# Tuning a minibinder against an Imperialibacter receiver domain

The starting design was a 72-residue minibinder with three helices, modelled against a response regulator receiver domain-containing protein from Imperialibacter.

Target sequence: MAAKKFHVFIVDDDPSFRFITKKLCEKEPSIGLIEDFEDIYDALRQIMLHKKSAENLPDVILLDLNFPTLNGWEFLEGFVDLQVSLAKKIPVFVISSSLLNSDRARAKEIDIVKGFFSKPITLEQVTSIMQSLTPL

Starting design: PPLSPAERRRRRKRGLKELFRLMLRSGTDPDEADREIDELLRRYDPAAAPKRERRARRRARARRLGLPPRNR

Modelled complex:
Amino acid sequence: MAAKKFHVFIVDDDPSFRFITKKLCEKEPSIGLIEDFEDIYDALRQIMLHKKSAENLPDVILLDLNFPTLNGWEFLEGFVDLQVSLAKKIPVFVISSSLLNSDRARAKEIDIVKGFFSKPITLEQVTSIMQSLTPL
Amino acid sequence: PPLSPAERRRRRKRGLKELFRLMLRSGTDPDEADREIDELLRRYDPAAAPKRERRARRRARARRLGLPPRNR
């Protein structure tokens, strides 16, 4: 029997990067389910629907910080508090086309943010992210 | 007339705070939460409301037909 396969959320309003990221995730054998969202609200809706069901929640969120109508910092601020009400902790990896040093410093203050990568993400980085989800 | 980008960001920020308050309430029925989320988004992001209404209709149709729910 294969080991548990990870469930990944991709949250990015750019359809090209969302498609590319999804295709890279499909090449990673440890990923079993991929859901992609163009809007933070749609991703939160899915989490709300399943907040008491660890098996139906994502194991990781790949998040773009920049959206035309809302930035990802507002999401991260609230999502930290939400973690206590979820059936499991959900780490976030930030994937952005541009990261300032102040953004890196700010993100390091946020416990659920476990890494930061420039777009476009690579398969090696997807593999590294999934390896970091395995407990030591 | 359409809202400026800054005005849209302020509205969505308020909506996101309200959404997190909704999600922190214990005991919320998932179907009731889904409706409350739709109402909240309609109030705070009206430019996206038609798209969300189409998704809601597709979800309701899929549920009536016994199909798996879709998140798009």

The binder's first helix laid Leu16, Leu19, Phe20, Met23 and Leu24 across a largely hydrophobic helical surface that included target Tyr41, Leu44, Met48, Phe75, Phe79 and Leu82. Its second helix covered target Met48 and brought Asp34 and Asp38 up to target Arg45. Its third helix presented basic side chains to target Glu38, Asp39 and Asp42.

All structures and effects described here came from a structural model, so they are plausible predictions that remain untested by measurement. Each mutant was compared with the baseline, meaning the best design up to that point.

## 1. Arg9Gln, Leu24Gln and Arg52Tyr

This mutant was predicted to bind more weakly, so the starting design remained the baseline. Binder Arg9 had rested on target Thr69, Leu24 had touched target Leu82, and Arg52 had formed salt bridges with target Asp39 and Asp42. The mutant could not be placed reliably. Losing both hydrophobic surface and charge pairing may have hurt, but the edits' effects could not be separated.

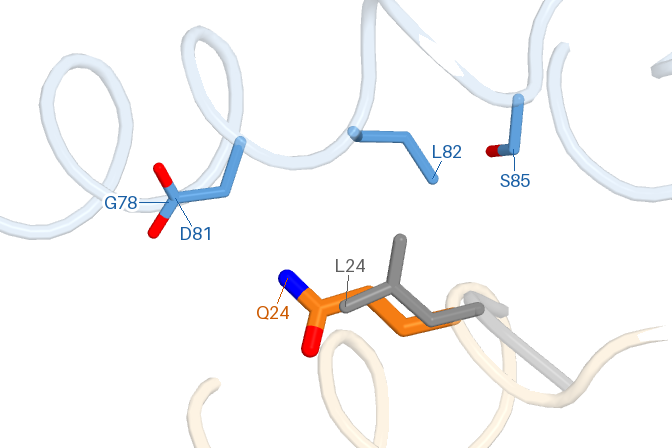
Binder Leu24Gln, with the old side chain in gray, the new one in orange, and target Gly78, Asp81, Leu82 and Ser85 in blue. Only one of the repeated predictions is pictured each time, with dashes for its possible hydrogen bonds; the text counts only contacts that most of the models share.

## 2. Lys13Arg, Asp45Ile and Arg72Gln

Together these edits weakened predicted binding, and none was kept. Binder Lys13, in the first helix, had lain against target Glu74. In the binder's loops, Asp45 had sat near the like-charged target Asp39, while Arg72 had paired with target Asp36 close to target Arg18. Any relief from repulsion was apparently insufficient, although no dependable pose emerged to show why.

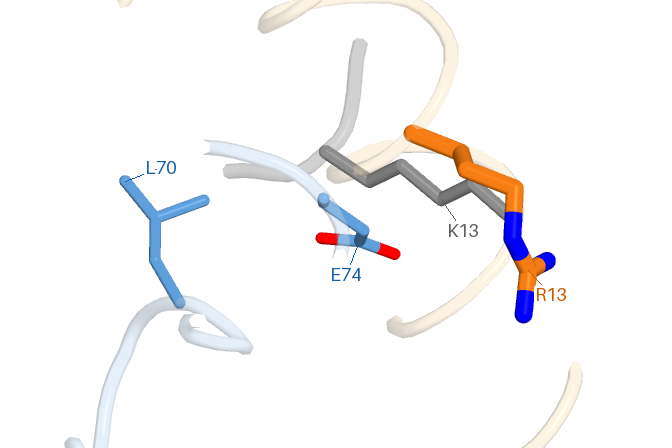
Binder Lys13Arg beside target Leu70 and Glu74.

## 3. Arg9Leu, Arg25Tyr and Asp34Glu

The model predicted that this combination would bind more weakly, and the baseline stood. Binder Arg9 had touched target Thr69, Arg25 had made a backbone hydrogen bond with target Lys51, and Asp34 had paired with target Arg45. Glutamate keeps aspartate's charge at a longer reach, but with three edits and an uncertain placement, its own effect was unknown.

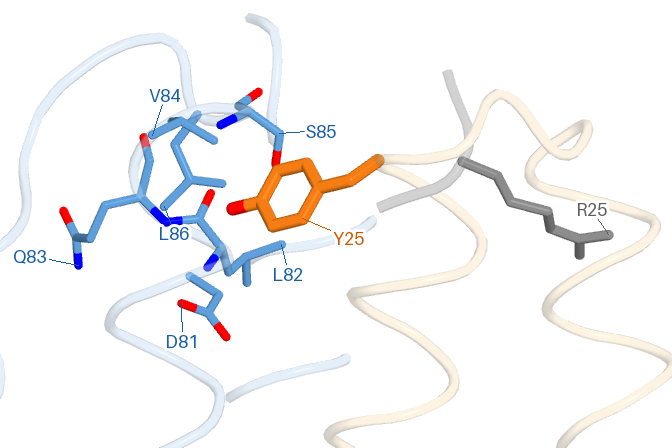
Binder Arg25Tyr, overlaid on the earlier design's pose, with target Asp81 through Leu86.

## 4. Met23Ile

Met23Ile was predicted to bind about as tightly as the baseline and was not adopted. Like methionine, isoleucine reached from the first helix to target Leu44, Met48 and Leu82, though it missed target Ile47. A backbone hydrogen bond with target Lys51 passed from binder Arg25 to Ser26, and binder Thr28 left target Met48. The patch seemed to accept either aliphatic side chain.

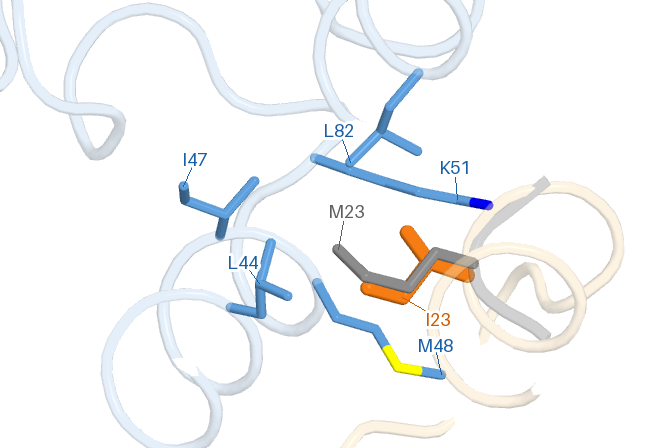
Binder Met23Ile among target Leu44, Ile47, Met48, Lys51 and Leu82.

## 5. Lys13Tyr, Ile37Gln and Lys51Tyr

Weaker binding was predicted for this mutant, which was set aside. Binder Lys13 had contacted target Glu74, Ile37 had nestled against target Arg45 and Met48, and Lys51 had formed a salt bridge with target Glu38. A polar group over methionine or the missing charge could have been costly, but the new contacts were unresolved.

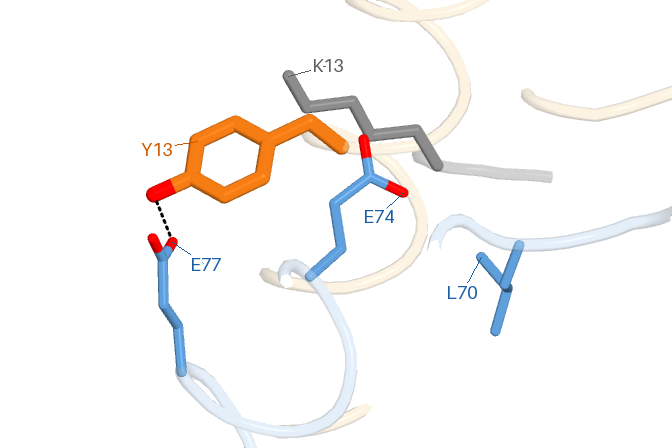
Binder Lys13Tyr with target Leu70, Glu74 and Glu77.

## 6. Asp34His

With Asp34His alone, the design was predicted to bind much more weakly, and the edit was dropped. The aspartate, on the binder's second helix, had formed a salt bridge with target Arg45. Histidine gave no trustworthy pose. Its ring is bulkier and more rigid than aspartate, so a poor fit was one possible cause.

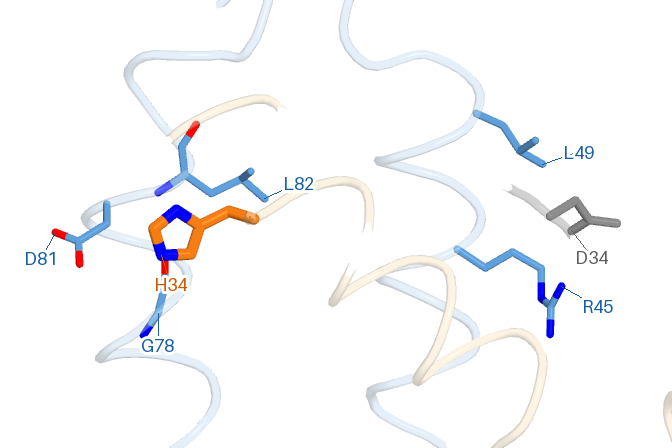
Binder Asp34His, overlaid on the earlier design's pose, with target residues including Arg45 and Leu49.

## 7. Leu19Trp

Leu19Trp was expected to bind more weakly and did not replace the baseline. The leucine had fitted against target Tyr41 and Leu44 from within the first helix's hydrophobic face. Tryptophan is also hydrophobic but much larger, which suggested crowding, although the model offered no settled arrangement to confirm it.

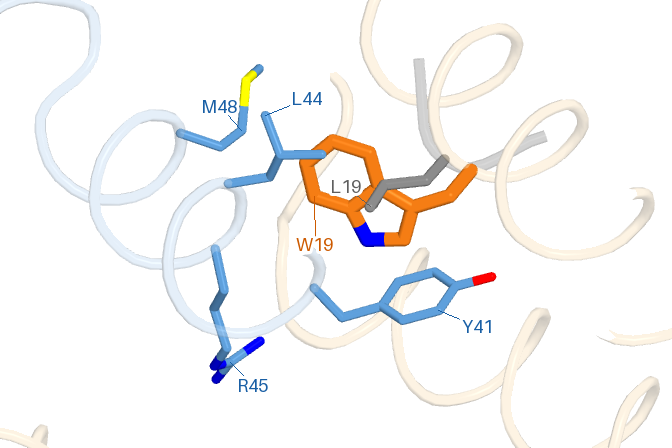
Binder Leu19Trp with target Tyr41, Leu44, Arg45 and Met48.

## 8. Asp34Asn

The Asp34Asn mutant was predicted to bind much more tightly and became the baseline. Asparagine exchanged the salt bridge with target Arg45 for a hydrogen bond and also leaned on target Leu49. A neutral amide of nearly the same size plausibly suited a spot bordered by both a charged and a hydrophobic residue.

The third helix's contacts changed too. Binder Arg52 met target Tyr41, Arg55 paired with target Asp39, Ala56 touched target Arg45, and Arg59 no longer sat close to that arginine's like charge. These gains may have outweighed the loss of contact between binder Thr28 and target Met48, and between binder Lys51 and target Glu38.

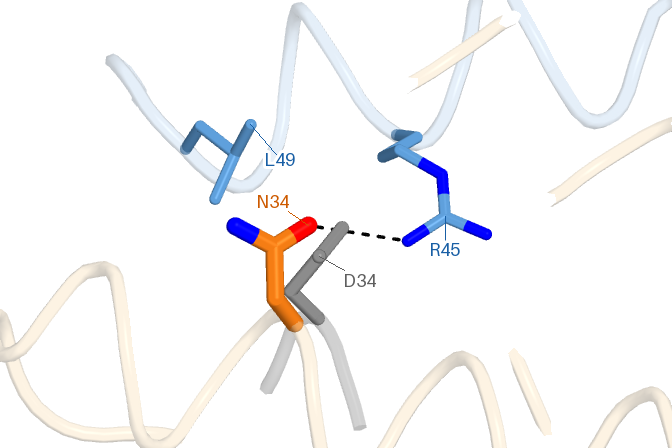
Binder Asp34Asn beside target Arg45 and Leu49.

## 9. Met23Tyr

Met23Tyr made predicted binding much weaker, so methionine stayed. It had lain among target Leu44, Ile47, Met48 and Leu82, whereas the tyrosine mutant had no well-defined position. Since isoleucine had been tolerated, the likely difficulty was tyrosine's broad ring or its polar hydroxyl.

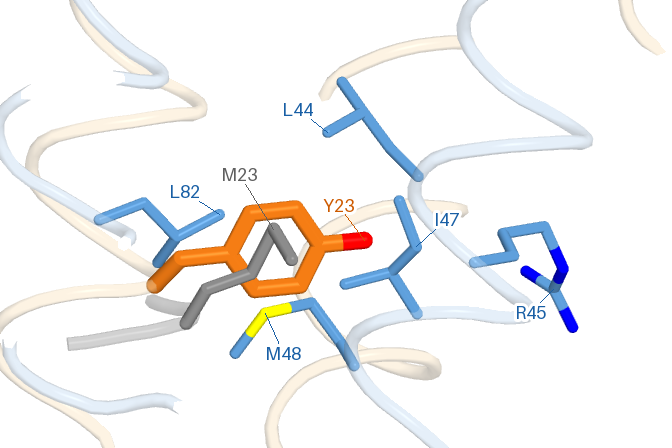
Binder Met23Tyr with target Leu44, Arg45, Ile47, Met48 and Leu82.

## 10. Met23Ile, Ile37Tyr and Arg52Tyr

Predicted binding was essentially unchanged by these edits, and they were not carried forward. Binder Ile23 again kept most of methionine's contacts. Binder Tyr37 still covered target Arg45 and Met48, reached target Leu44, and hydrogen-bonded to the backbone of target Tyr41. Binder Tyr52 replaced a salt bridge to target Asp39 with a hydrogen bond and lay against target Tyr41 and Asp42.

Elsewhere, binder Leu16 lost its packing against target Tyr41, and binder Arg55 its salt bridge with target Asp39. Gains and losses may have roughly cancelled.

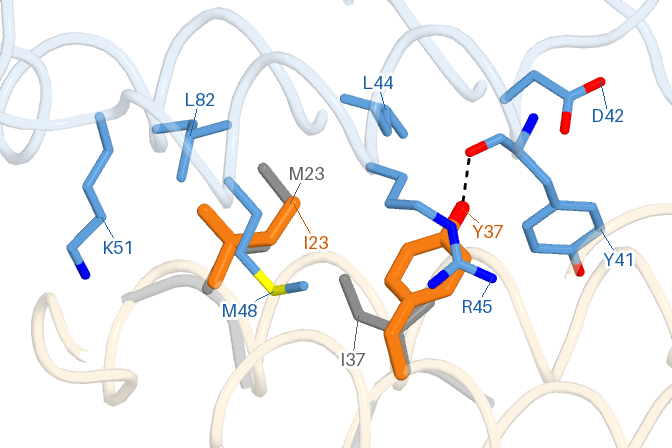
Binder Met23Ile and Ile37Tyr with target residues including Tyr41, Leu44, Arg45, Met48 and Leu82.

## 11. Asn34Trp

Asn34Trp was predicted to bind far more weakly and was rejected. Asparagine had hydrogen-bonded to target Arg45 while touching target Leu49. The mutant could not be positioned with confidence, but the result echoed histidine's and suggested that this site had little room for a ring.

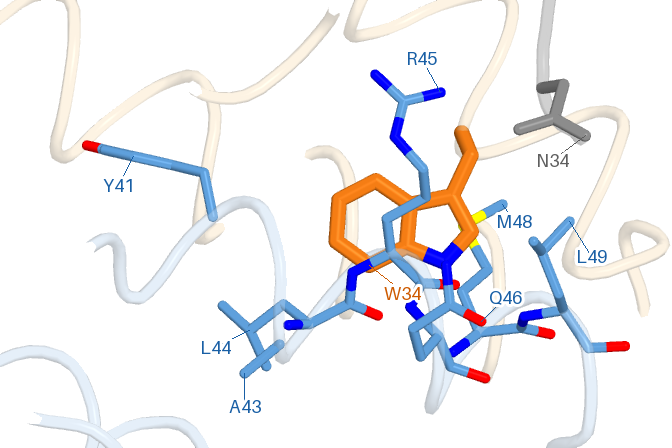
Binder Asn34Trp, overlaid on the earlier design's pose, with target residues including Arg45, Gln46, Met48 and Leu49.

## 12. Arg9Phe, Asn34Leu and Ile37Phe

This set was also computed to bind much more weakly, leaving the baseline in place. Binder Arg9 had only grazed target Glu74, whereas Asn34 had engaged target Arg45 and Leu49, and Ile37 target Arg45 and Met48. Leucine cannot make asparagine's side-chain hydrogen bond, which offered one explanation. Without a reliable pose, either phenylalanine could also have contributed.

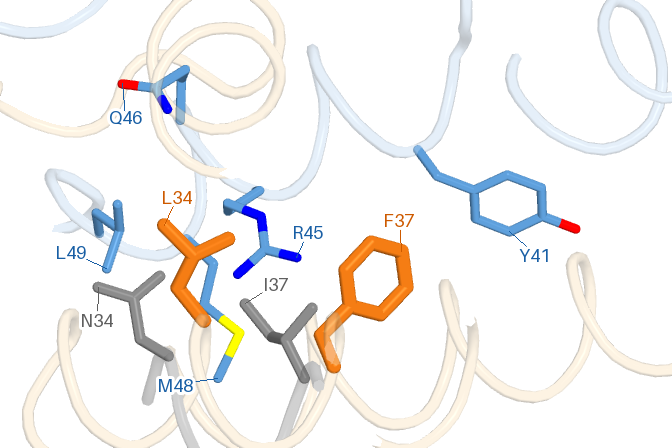
Binder Asn34Leu and Ile37Phe, overlaid on the earlier design's pose, with target Tyr41, Arg45, Gln46, Met48 and Leu49.

## 13. Arg12Thr, Arg59Tyr and Arg72Trp

Replacing these arginines gave much weaker predicted binding, so all three stayed. Binder Arg12 had contacted target Tyr41 and Thr69. From the third helix, binder Arg59 had paired with target Glu35, hydrogen-bonded to the backbone of target Asp36, and lain along target Phe37 and Gln46. Binder Arg72 had lacked a consistent partner. The mutant's placement was uncertain, but removing positive charge beside an acidic stretch was a plausible cost.

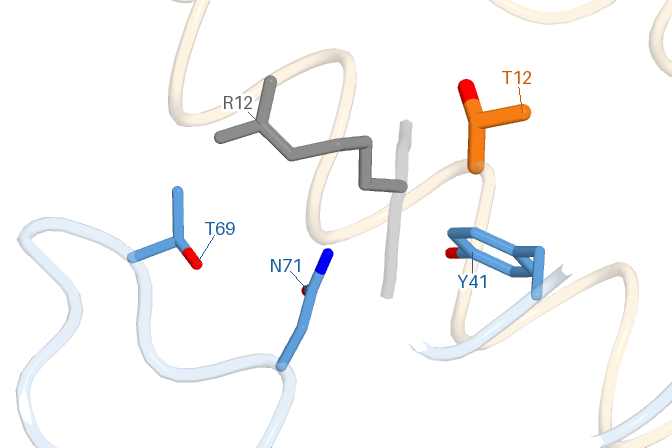
Binder Arg12Thr, overlaid on the earlier design's pose, with target Tyr41, Thr69 and Asn71.

## 14. Leu16Lys, Phe20Tyr and Arg72Tyr

This mutant was predicted to bind much more weakly and was discarded. Binder Leu16 had touched target Tyr41 and Glu74, and Phe20 had sat among target Leu44, Phe75, Gly78, Phe79 and Leu82. Binder Arg72 had held no lasting contact. No clear pose resulted, perhaps because a charge and a hydroxyl were hard to bury on the first helix's hydrophobic face.

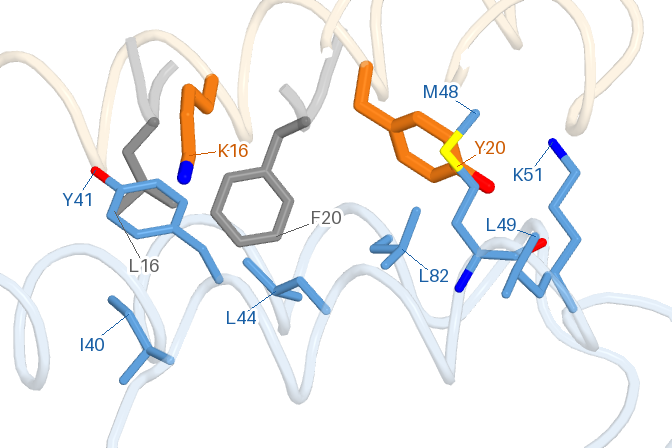
Binder Phe20Tyr and Leu16Lys, overlaid on the earlier design's pose, with target residues including Tyr41, Leu44, Met48 and Leu82.

## 15. Met23Ile, Arg25Thr and Pro69Leu

This mutant was predicted to bind more tightly, and all three edits entered the baseline. Binder Ile23 retained target Leu44, Met48 and Leu82 but not Ile47. Binder Thr25 brushed target Lys51, where arginine had lacked a stable contact. In the terminal loop, binder Leu69 skimmed target Leu33, as proline had, and also target Glu35.

These faint changes did not explain the gain. Met23Ile had been neutral alone in an earlier background, and the other edits were never isolated.

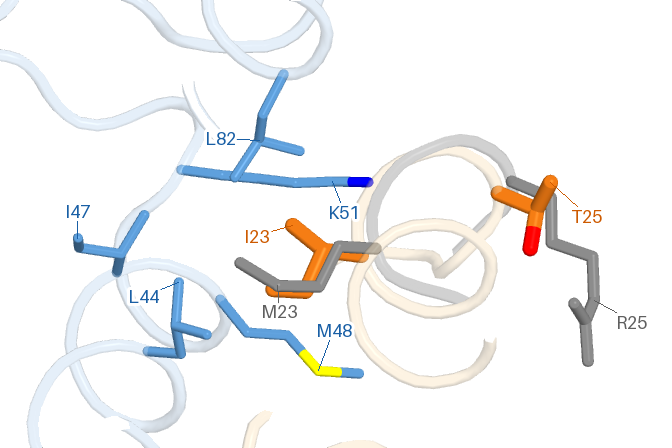
Binder Met23Ile and Arg25Thr with target Leu44, Ile47, Met48, Lys51 and Leu82.

## 16. Pro30Glu, Asp38Ala and Asn71Arg

Much weaker binding was predicted for this trio, and the baseline held. In the second helix, binder Glu30 made fuller contact with target Leu49 than proline had, but Ala38 scarcely reached target Arg45, aspartate's salt-bridge partner. Binder position 71 had no regular contact before or after.

New interactions joined binder Leu16 to target Tyr41, binder Glu53 to target Arg45, and binder Arg63 to target His50. The lost salt bridge was a reasonable suspect, although replacing the proline could also have mattered.

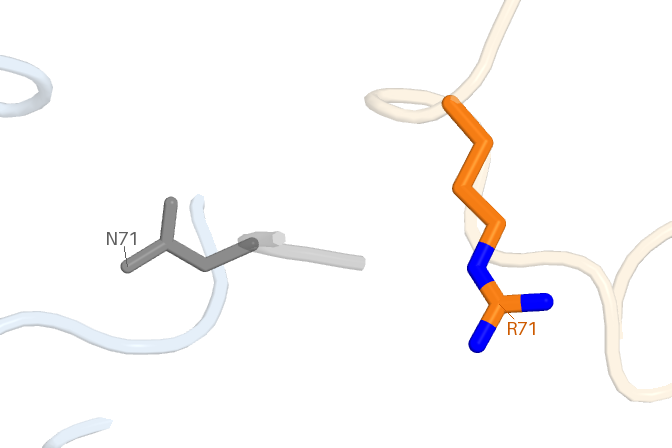
Binder Asn71Arg, with the old binder overlaid on the new pose and no target residue near enough to draw.

## 17. Asn34Asp

With aspartate restored at position 34, the design was predicted to bind much more weakly, so asparagine was retained. The salt bridge with target Arg45 returned, but contact with target Leu49 disappeared. Binder Ala56 also left target Arg45, and binder Arg59 lost its bonds to target Glu35 and Asp36. This reversal supported the inference that the neutral amide helped the third helix sit against the target.

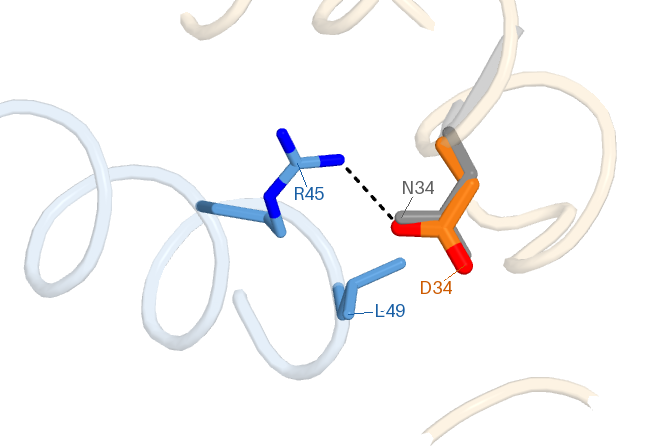
Binder Asn34Asp beside target Arg45 and Leu49.

## The best design and what the predictions favored

Mutant 15 ranked highest overall. It carried Met23Ile, Arg25Thr, Asp34Asn and Pro69Leu, had a confidently modelled interface, and was predicted to bind much more tightly than the start.

Final design: PPLSPAERRRRRKRGLKELFRLILTSGTDPDEANREIDELLRRYDPAAAPKRERRARRRARARRLGLPLRNR

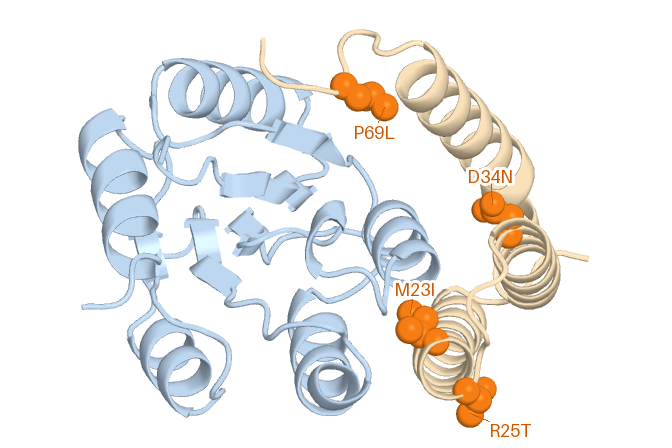
The whole final complex, with the target in pale blue, the binder in pale orange, and side chains that differ from the start as orange spheres.

The predictions favored a hydrophobic first helix, with binder Leu16, Leu19, Phe20 and Leu24 covering the surface around target Tyr41, Leu44 and Leu82. Binder position 23 accepted methionine or isoleucine, while tyrosine there and tryptophan at position 19 were disfavored.

On the second helix, the clearest preference was for the small, neutral, polar asparagine at binder position 34, beside target Arg45 and Leu49. Aspartate fared much worse despite its salt bridge, as did histidine and tryptophan. Binder position 37 covered target Met48 with isoleucine or, in one combination, tyrosine.

With less certainty, because the evidence came from combined edits, the predictions favored keeping binder Asp38 opposite target Arg45, binder Arg12 by target Thr69, and third-helix arginines such as Arg59 along the target's acidic stretch from Glu35 to Asp42. They argued against stripping those charges or adding polar groups to the binder's hydrophobic face.